Designing a nanobody against aminopyrimidine aminohydrolase

Target, aminopyrimidine aminohydrolase from Alphaproteobacteria: MTFEEHRDTNPEARFTDWLRDGAEPHWTRMTTHRFAHELGAGTLGDAVAARYLVQDYAFVNSFVALLGYAIAYAPSMPSKRQFAQFAAAVTADENDFFLRSFRELAVPEPVWKTPELGPVTRDFIDLLQSAGRSGSYAQALSVLCAAEWSYLTWAKACPPERPRQFWLSEWIELHAIPPFEAFVTWLREETDRVGASVDDETRRVMAANFRRMMELEEAFFDAAYE

Starting nanobody, numbered sequentially along its chain: QVQLQESGGGLVQAGGSLRLSCAASGHGFRFLTIGWFRQAPGKEREFVGAIERFGGGTSYADSVKDRFTISRDNAKNTVYLEMNNLKPEDTAVYYCAAVWNYTGATLLEDEVDYWGQGTQVTVSS

Predicted structure:
Amino acid sequence: MTFEEHRDTNPEARFTDWLRDGAEPHWTRMTTHRFAHELGAGTLGDAVAARYLVQDYAFVNSFVALLGYAIAYAPSMPSKRQFAQFAAAVTADENDFFLRSFRELAVPEPVWKTPELGPVTRDFIDLLQSAGRSGSYAQALSVLCAAEWSYLTWAKACPPERPRQFWLSEWIELHAIPPFEAFVTWLREETDRVGASVDDETRRVMAANFRRMMELEEAFFDAAYE
Amino acid sequence: QVQLQESGGGLVQAGGSLRLSCAASGHGFRFLTIGWFRQAPGKEREFVGAIERFGGGTSYADSVKDRFTISRDNAKNTVYLEMNNLKPEDTAVYYCAAVWNYTGATLLEDEVDYWGQGTQVTVSS
């Protein structure tokens, strides 16, 4: 079903709601995944956490590169500033979080510095690189929106009492504090705006990217237990 | 929602020392830059110093540089202001301030996201 067909019966529908609906059941499975539950409850095992964090850190460089492409493609200085500010947070706050977590979990430097990539991680990196190199702001938005909105969603659902382990609690907070929520709110609005202005072919690519991201996000959480 | 509570104020003789604490409740303390402001009677509130998130760099107003030290304990969600060689002109209400977005410049009052209620410091001659 195209977005236009969807809007014919849902005239107030947001484009990003249509993207999320087209990514079910992977959206719900990811945002209510046992990984997120155990993380929020403080019961996620150290080995599972370490495996997840090593793989997640492995694609951070590609994710920052995608933010660089989003800056380049963004149509205005205010839009560029949103991505630049987020990139500053990822390269400072989030990077520091990873390094401290590896130290506390006793992950040897070679393991996180030159990691062996899992197959889901490779597919993630491929999608980030494809969206970034596409020359399309719409494609970059579709991937970024899926990643960050799904992370905001599970992080906001975590219990208000945080785990004692900082590598659990700070991961929740990175994806739930007001600056991150504000960025995701803006990112959804920007994706809605662009989705309304592009042709049906571009919308279809955005939907395929969003759905593929959600499949990968679910699989990424699964892989932490393997 | 973050809440800030200052403590440790009081009366001290000139040349003495005092340590203020700012305890934060709520989520995200590690991602906040925490600063101190002060307001003397009849004056505008002024910046004293700040400590960046993750135990990053510190900055200080020229009037307190080399006498005041800011530190943070992320495990206790607390920031400290160590005040040494106190002078009568340091007499003020001291406010803890927190900000999410830090530019690396002197922290401006309109940038502050959360304020504490203040603690009185009085330096007698």
């Amino acid at each position: 079903m195209t977005f236009e067909e969807h809007r014919d019966t849902n005239p107030e529908a947001r484009f990003t709601d249509w993207l999320r609906d087209g990514a079910e059941p992977h959206w719900t499975r990811m945002t209510t995944h046992r990984f997120a539950h155990e993380l929020g409850a403080g019961t996620l095992g150290d080995a599972v956490a370490a495996r997840y964090l090593v793989q997640d850190y492995a694609f951070v460089n590609s994710f920052v590169a995608l933010l660089g492409y989003a800056i380049a493609y963004a149509p205005s200085m205010p839009s560029k500033r949103q991505f630049a500010q987020f990139a500053a947070a990822v390269t400072a706050d989030e990077n520091d979080f990873f390094l401290r977590s590896f130290r506390e979990l006793a992950v040897p430097e070679p393991v996180w510095k030159t990691p062996e990539l899992g197959p889901v991680t490779r597919d993630f990196i491929d999608l980030l690189q494809s969206a970034g190199r596409s020359g399309s702001y719409a494609q970059a938005l579709s991937v970024l929106c899926a990643a960050e909105w799904s992370y905001l969603t599970w992080a906001k659902a975590c219990p208000p009492e945080r785990p004692r382990q900082f590598w659990l609690s700070e991961w929740i907070e990175l994806h739930a504090i007001p600056p991150f929520e504000a960025f995701v709110t803006w990112l959804r609005e920007e994706t809605d705006r662009v989705g309304a202005s592009v042709d049906d072919e571009t919308r279809r690519v955005m939907a395929a990217n969003f759905r593929r991201m959600m499949e990968l996000e679910e699989a990424f959480f699964d892989a932490a237990y393997e | 929602q973050v809440q800030l509570q200052e403590s440790g104020g009081g009366l001290v003789q000139a040349g003495g020392s005092l340590r203020l604490s700012c305890a934060a409740s709520g989520h995200g303390f590690r991602f906040l830059t925490i600063g101190w402001f002060r307001q003397a009677p009849g004056k505008e509130r002024e910046f004293v110093g700040a400590i960046e998130r993750f135990g990053g760099g510190t900055s200080y107003a020229d009037s307190v540089k080399d006498r005041f030290t800011i530190s943070r304990d992320n495990a206790k969600n607390t920031v400290y202001l160590e005040m040494n060689n106190l002078k009568p002109e340091d007499t003020a209400v001291y406010y803890c301030a927190a900000v999410w977005n830090y530019t690396g410049a002197t922290l401006l009052e309109d940038e502050v996201d959360y304020w504490g209620q203040g603690t009185q410091v009085t330096v007698s001659s």

All structures and binding outcomes here were predicted from modeled complexes, not measured.

Step 1. H27R + R53Y was, by prediction, a loss for binding. In the parent, CDR1 residue His27 hydrogen-bonded to the backbone of target Pro160 and lay against Arg162 and Glu173, while CDR2 residue Arg53 formed a salt bridge with target Asp93. Arginine at 27 may have been repelled by Arg162, and tyrosine could not preserve the salt bridge. The variant could not be placed reliably, so these remained inferences.

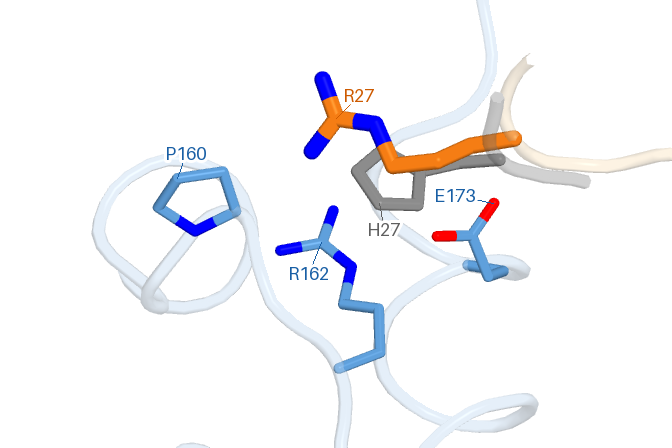
H27R beside target Pro160, Arg162 and Glu173, with the old side chain gray, the new one orange and target residues blue. Throughout, dashed lines are the polar contacts of just the one model drawn; the discussion ignores those that don't recur across predictions.

Step 2. Our model estimated that H27R + F54N + W100T greatly diminished binding. The parent's Phe54, in CDR2, rested against target Asp93 and Asp96, and its Trp100, in CDR3, covered target Ile177, Pro178 and Pro179. Small polar residues would supply much less surface than these rings, but with three mutations and no dependable structure, none could be singled out.

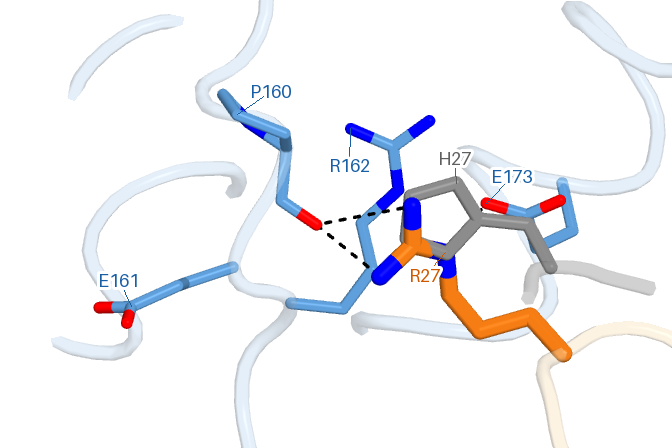
H27R near target Pro160, Glu161, Arg162 and Glu173.

Step 3. According to the structural model, R30D + F54W sharply decreased binding. CDR1 residue Arg30 had formed a salt bridge with target Glu170, despite lying near the positive target Arg100. Aspartate would relieve that repulsion but set two acids together, and tryptophan may have crowded the space used by the binder's Phe54. The variant's position remained uncertain.

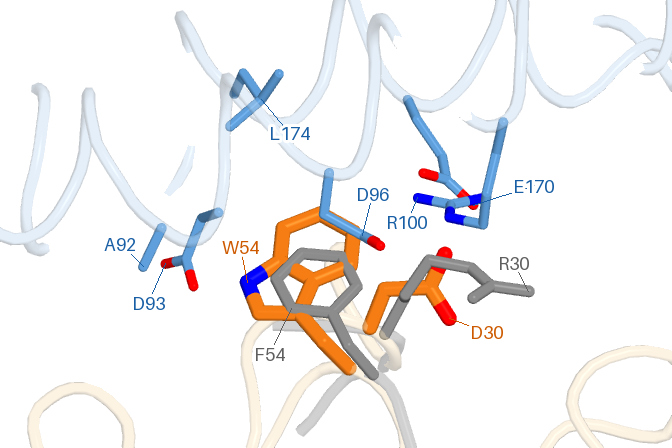
F54W + R30D laid onto the parent's pose, with target Ala92, Asp93, Asp96, Arg100, Glu170 and Leu174.

Step 4. G28Y + R30H + F54T was expected to weaken binding substantially. Gly28 in CDR1 had only grazed target Glu173 and Ile177, and tyrosine added bulk where the loop may have needed flexibility. Histidine, shorter than arginine and mostly neutral, was a poor substitute opposite target Glu170, while threonine removed the ring at 54. No trustworthy complex emerged to separate these possibilities.

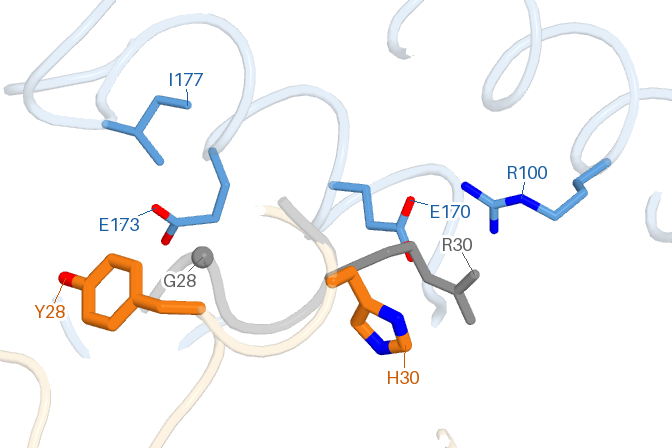
R30H + G28Y with target Arg100, Glu170, Glu173 and Ile177.

Step 5. R30D + F31Y came out as a large predicted loss. The parent's Phe31, in CDR1, sat among target Asp93, Glu170, Glu173, Leu174 and Ile177. Tyrosine's hydroxyl might have been awkward to bury there, but the charge reversal opposite Glu170 could equally have been responsible. The model found no convincing placement, and the starting design remained the parent.

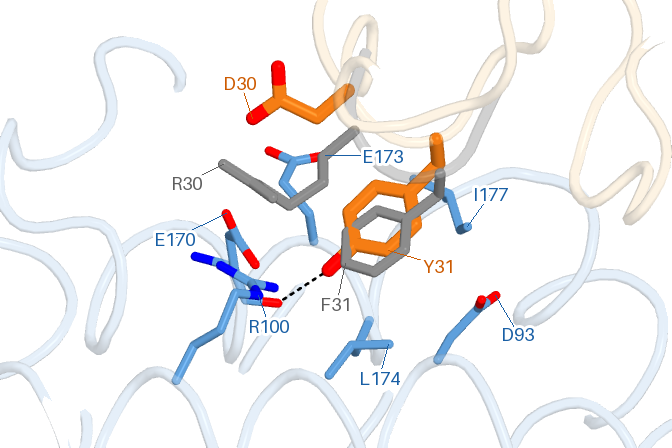
F31Y + R30D with target Asp93, Arg100, Glu170, Glu173, Leu174 and Ile177.

Step 6. Our model estimated that H27N + T103G boosted binding. Asn27 kept the hydrogen bond to target Pro160 and the contact with Arg162, though not that with Glu173. CDR3 position 103 had no steady partner before or after, yet the binder's neighboring Tyr102 now reached target Ala89 and Pro179, perhaps because glycine let the loop settle. Binder Phe31 lost touch with target Asp93. Both mutations were carried into the new parent.

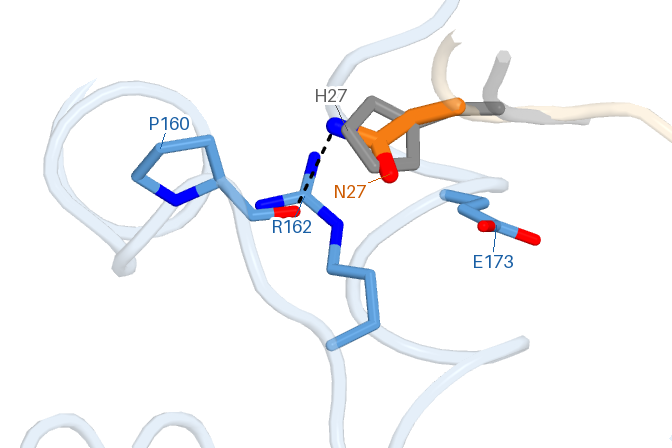
H27N with target Pro160, Arg162 and Glu173.

Step 7. In the structural model, N27L + F31I decreased binding severely. Leucine's side chain could not hydrogen-bond to target Pro160. Isoleucine, branched close to the backbone, may have fitted poorly where the flat ring of binder Phe31 had met target Leu174 and Ile177. Neither idea could be checked, since the variant's placement was unreliable.

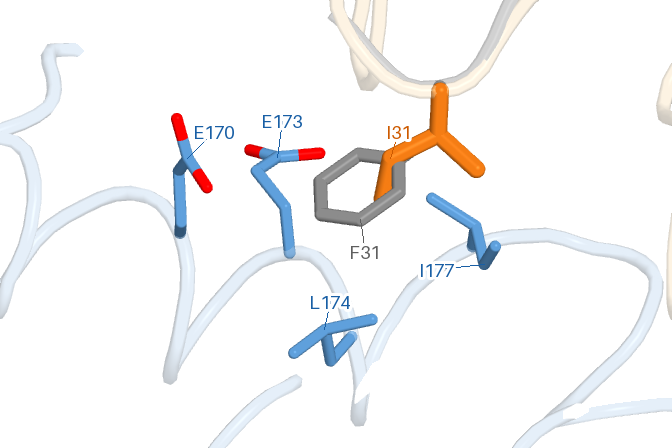
F31I with target Glu170, Glu173, Leu174 and Ile177.

Step 8. F31M + Y114K was expected to weaken binding greatly. Met31 touched the same target residues as phenylalanine had: Glu170, Glu173, Leu174 and Ile177. In CDR3, Tyr114 had brushed target Pro178, whereas lysine found no lasting partner, and the binder's Phe54 gained contact with target Glu170. These small shifts did not explain so large a drop.

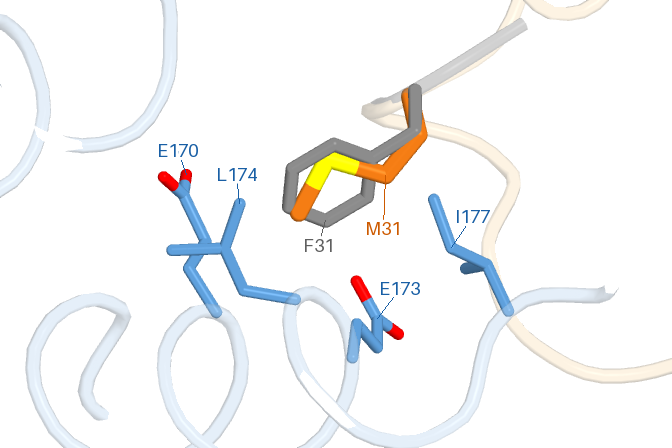
F31M with target Glu170, Glu173, Leu174 and Ile177.

Step 9. The prediction for F31I + W100V was a heavy loss of binding. The binder's Phe31 and Trp100 both leaned on target Ile177, with the tryptophan extending over Pro178 and Pro179. The replacements were still hydrophobic, but smaller and branched, suggesting that size and shape mattered too. No well-defined complex was obtained.

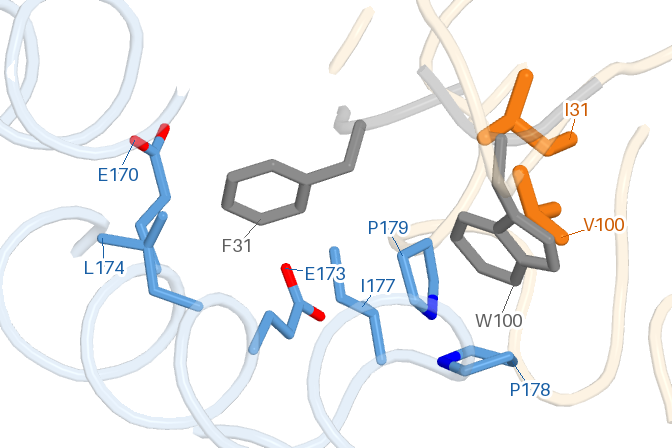
F31I + W100V laid onto the parent's pose, with target Glu170, Glu173, Leu174, Ile177, Pro178 and Pro179.

Step 10. Our model estimated that F31L + G103S diminished binding. Leu31 retained target Glu173, Leu174 and Ile177 but not Glu170. Ser103, like glycine, made no steady contact, yet binder Tyr102 slipped off target Pro179, while binder Arg53 gained packing against target Asp93. Restoring a side chain at 103 may have disturbed CDR3, although it was not tested alone.

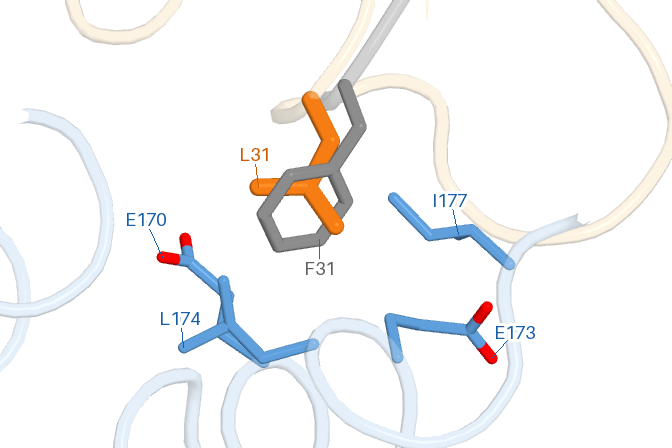
F31L with target Glu170, Glu173, Leu174 and Ile177.

Step 11. According to the structural model, F31L + F54P increased binding. This time Leu31 kept all of phenylalanine's partners, including target Glu170. Phe54 had been resting on target Asp93 and Arg100, whereas proline only skimmed Asp96 and Arg100, and binder Arg30 gained contact with target Phe166. Proline may have stiffened CDR2 helpfully. Comparison with step 10 showed that leucine at 31 was tolerated in a suitable context, without establishing it as a benefit. This variant became the parent.

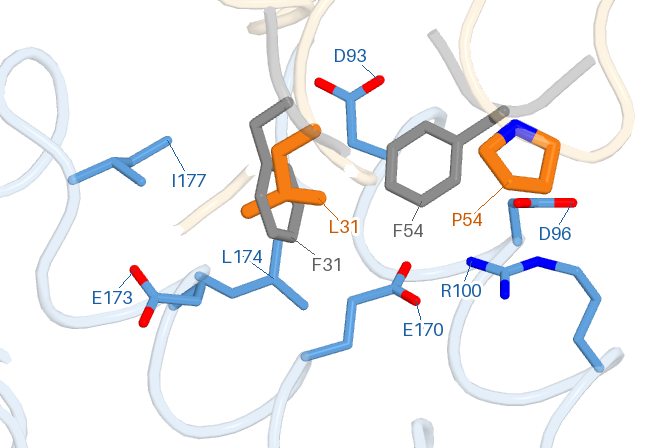
F31L + F54P with target Asp93, Asp96, Arg100, Glu170, Glu173, Leu174 and Ile177.

Step 12. P54E + W100V was expected to weaken binding drastically. Glutamate brought a negative charge near target Asp96, though also near the positive Arg100, and gave up proline's rigidity. Valine again removed the broad ring covering target Ile177, Pro178 and Pro179. As with the earlier replacements of binder Trp100, the complex could not be modeled with confidence.

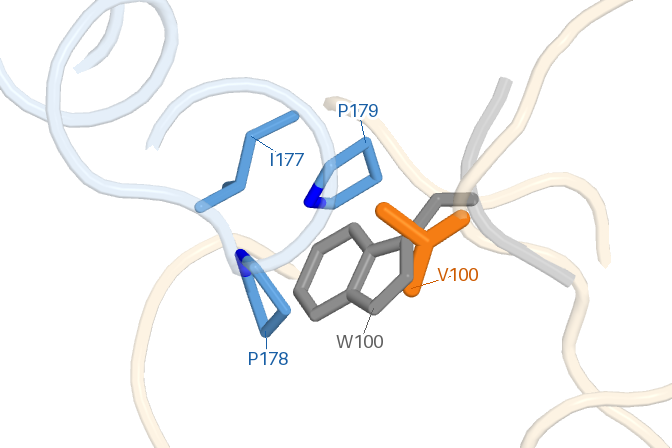
W100V laid onto the parent's pose, with target Ile177, Pro178 and Pro179.

Step 13. L31F + R53A + Y102F was a predicted gain for binding. The restored Phe31 kept leucine's partners. Ala53 gave up arginine's salt bridges to target Asp93 and Asp96, and binder Arg30 left target Phe166, but binder Asn101 now hydrogen-bonded to Asp93. Phe102 retained tyrosine's contacts with target Ala89, Pro179 and Phe180, added Gln85 and Phe86, and made a backbone hydrogen bond to Gln85. Shedding the hydroxyl plausibly let the ring sit more snugly in this largely nonpolar site, though credit could not be divided. All three mutations entered the parent.

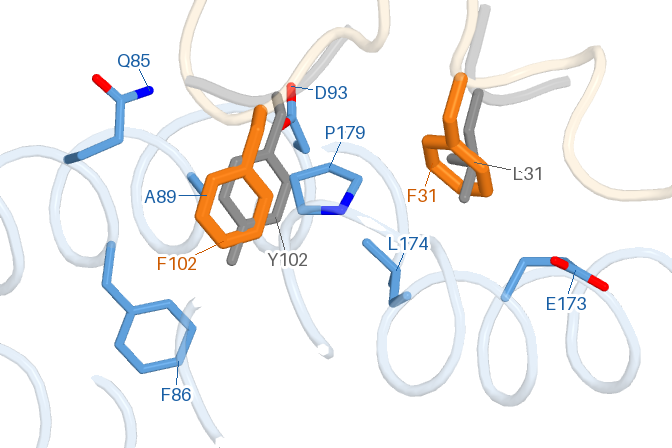
Y102F + L31F with target Gln85, Phe86, Ala89, Asp93, Glu173, Leu174 and Pro179.

Step 14. Our model estimated that F102Q + G103A + G104N greatly diminished binding. Of the ring's target partners, Gln102 kept only Pro179. The parent's Gly103 had made a backbone hydrogen bond to target Asp93; alanine lost it and merely grazed Gln85 and Ala88. Asn104 lost glycine's faint contact with target Gln85, while binder Phe31 regained Asp93. Removing the ring and both flexible glycines probably undid the close fit of CDR3.

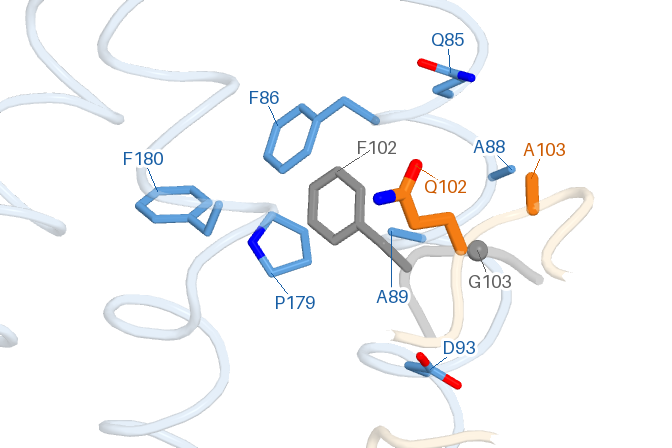
F102Q + G103A with target Gln85, Phe86, Ala88, Ala89, Asp93, Pro179 and Phe180.

The best design overall came from step 13 and carried H27N + R53A + F54P + Y102F + T103G. It was predicted to bind far better than the starting nanobody, through a confidently modeled interface.

Final sequence: QVQLQESGGGLVQAGGSLRLSCAASGNGFRFLTIGWFRQAPGKEREFVGAIEAPGGGTSYADSVKDRFTISRDNAKNTVYLEMNNLKPEDTAVYYCAAVWNFGGATLLEDEVDYWGQGTQVTVSS

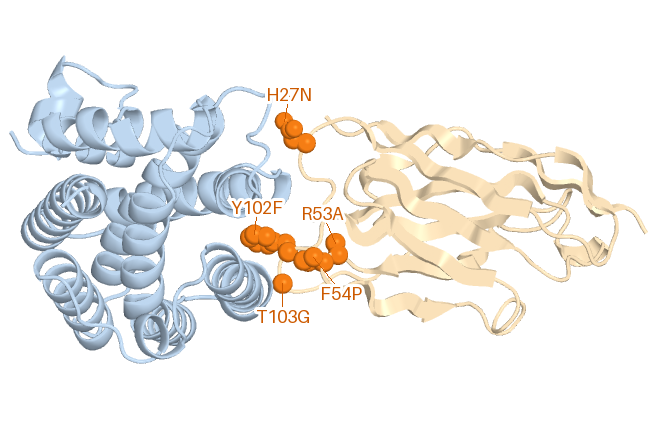
The whole final complex, with the target pale blue, the binder pale orange and side chains that differ from the start as orange spheres.

For this target, the predictions favored three hydrophobic anchors on the binder: Phe31, or leucine in some contexts, against target Leu174 and Ile177; Trp100 across target Ile177, Pro178 and Pro179; and Phe102 among target Gln85, Phe86, Ala89, Pro179 and Phe180. Around these they favored polar contacts, with binder Asn27 bonding to the backbone of target Pro160, binder Arg30 pairing with target Glu170, and binder Asn101 and the Gly103 backbone bonding to target Asp93. CDR2 needed little direct contact, and alanine at 53 and proline at 54 served well.

Designs fared worse in the predictions with arginine or leucine at binder position 27, aspartate or histidine at 30, isoleucine at 31, small residues at 100, glutamine at 102, or a side chain restored at 103. Because every step combined mutations, these were patterns to avoid rather than isolated effects.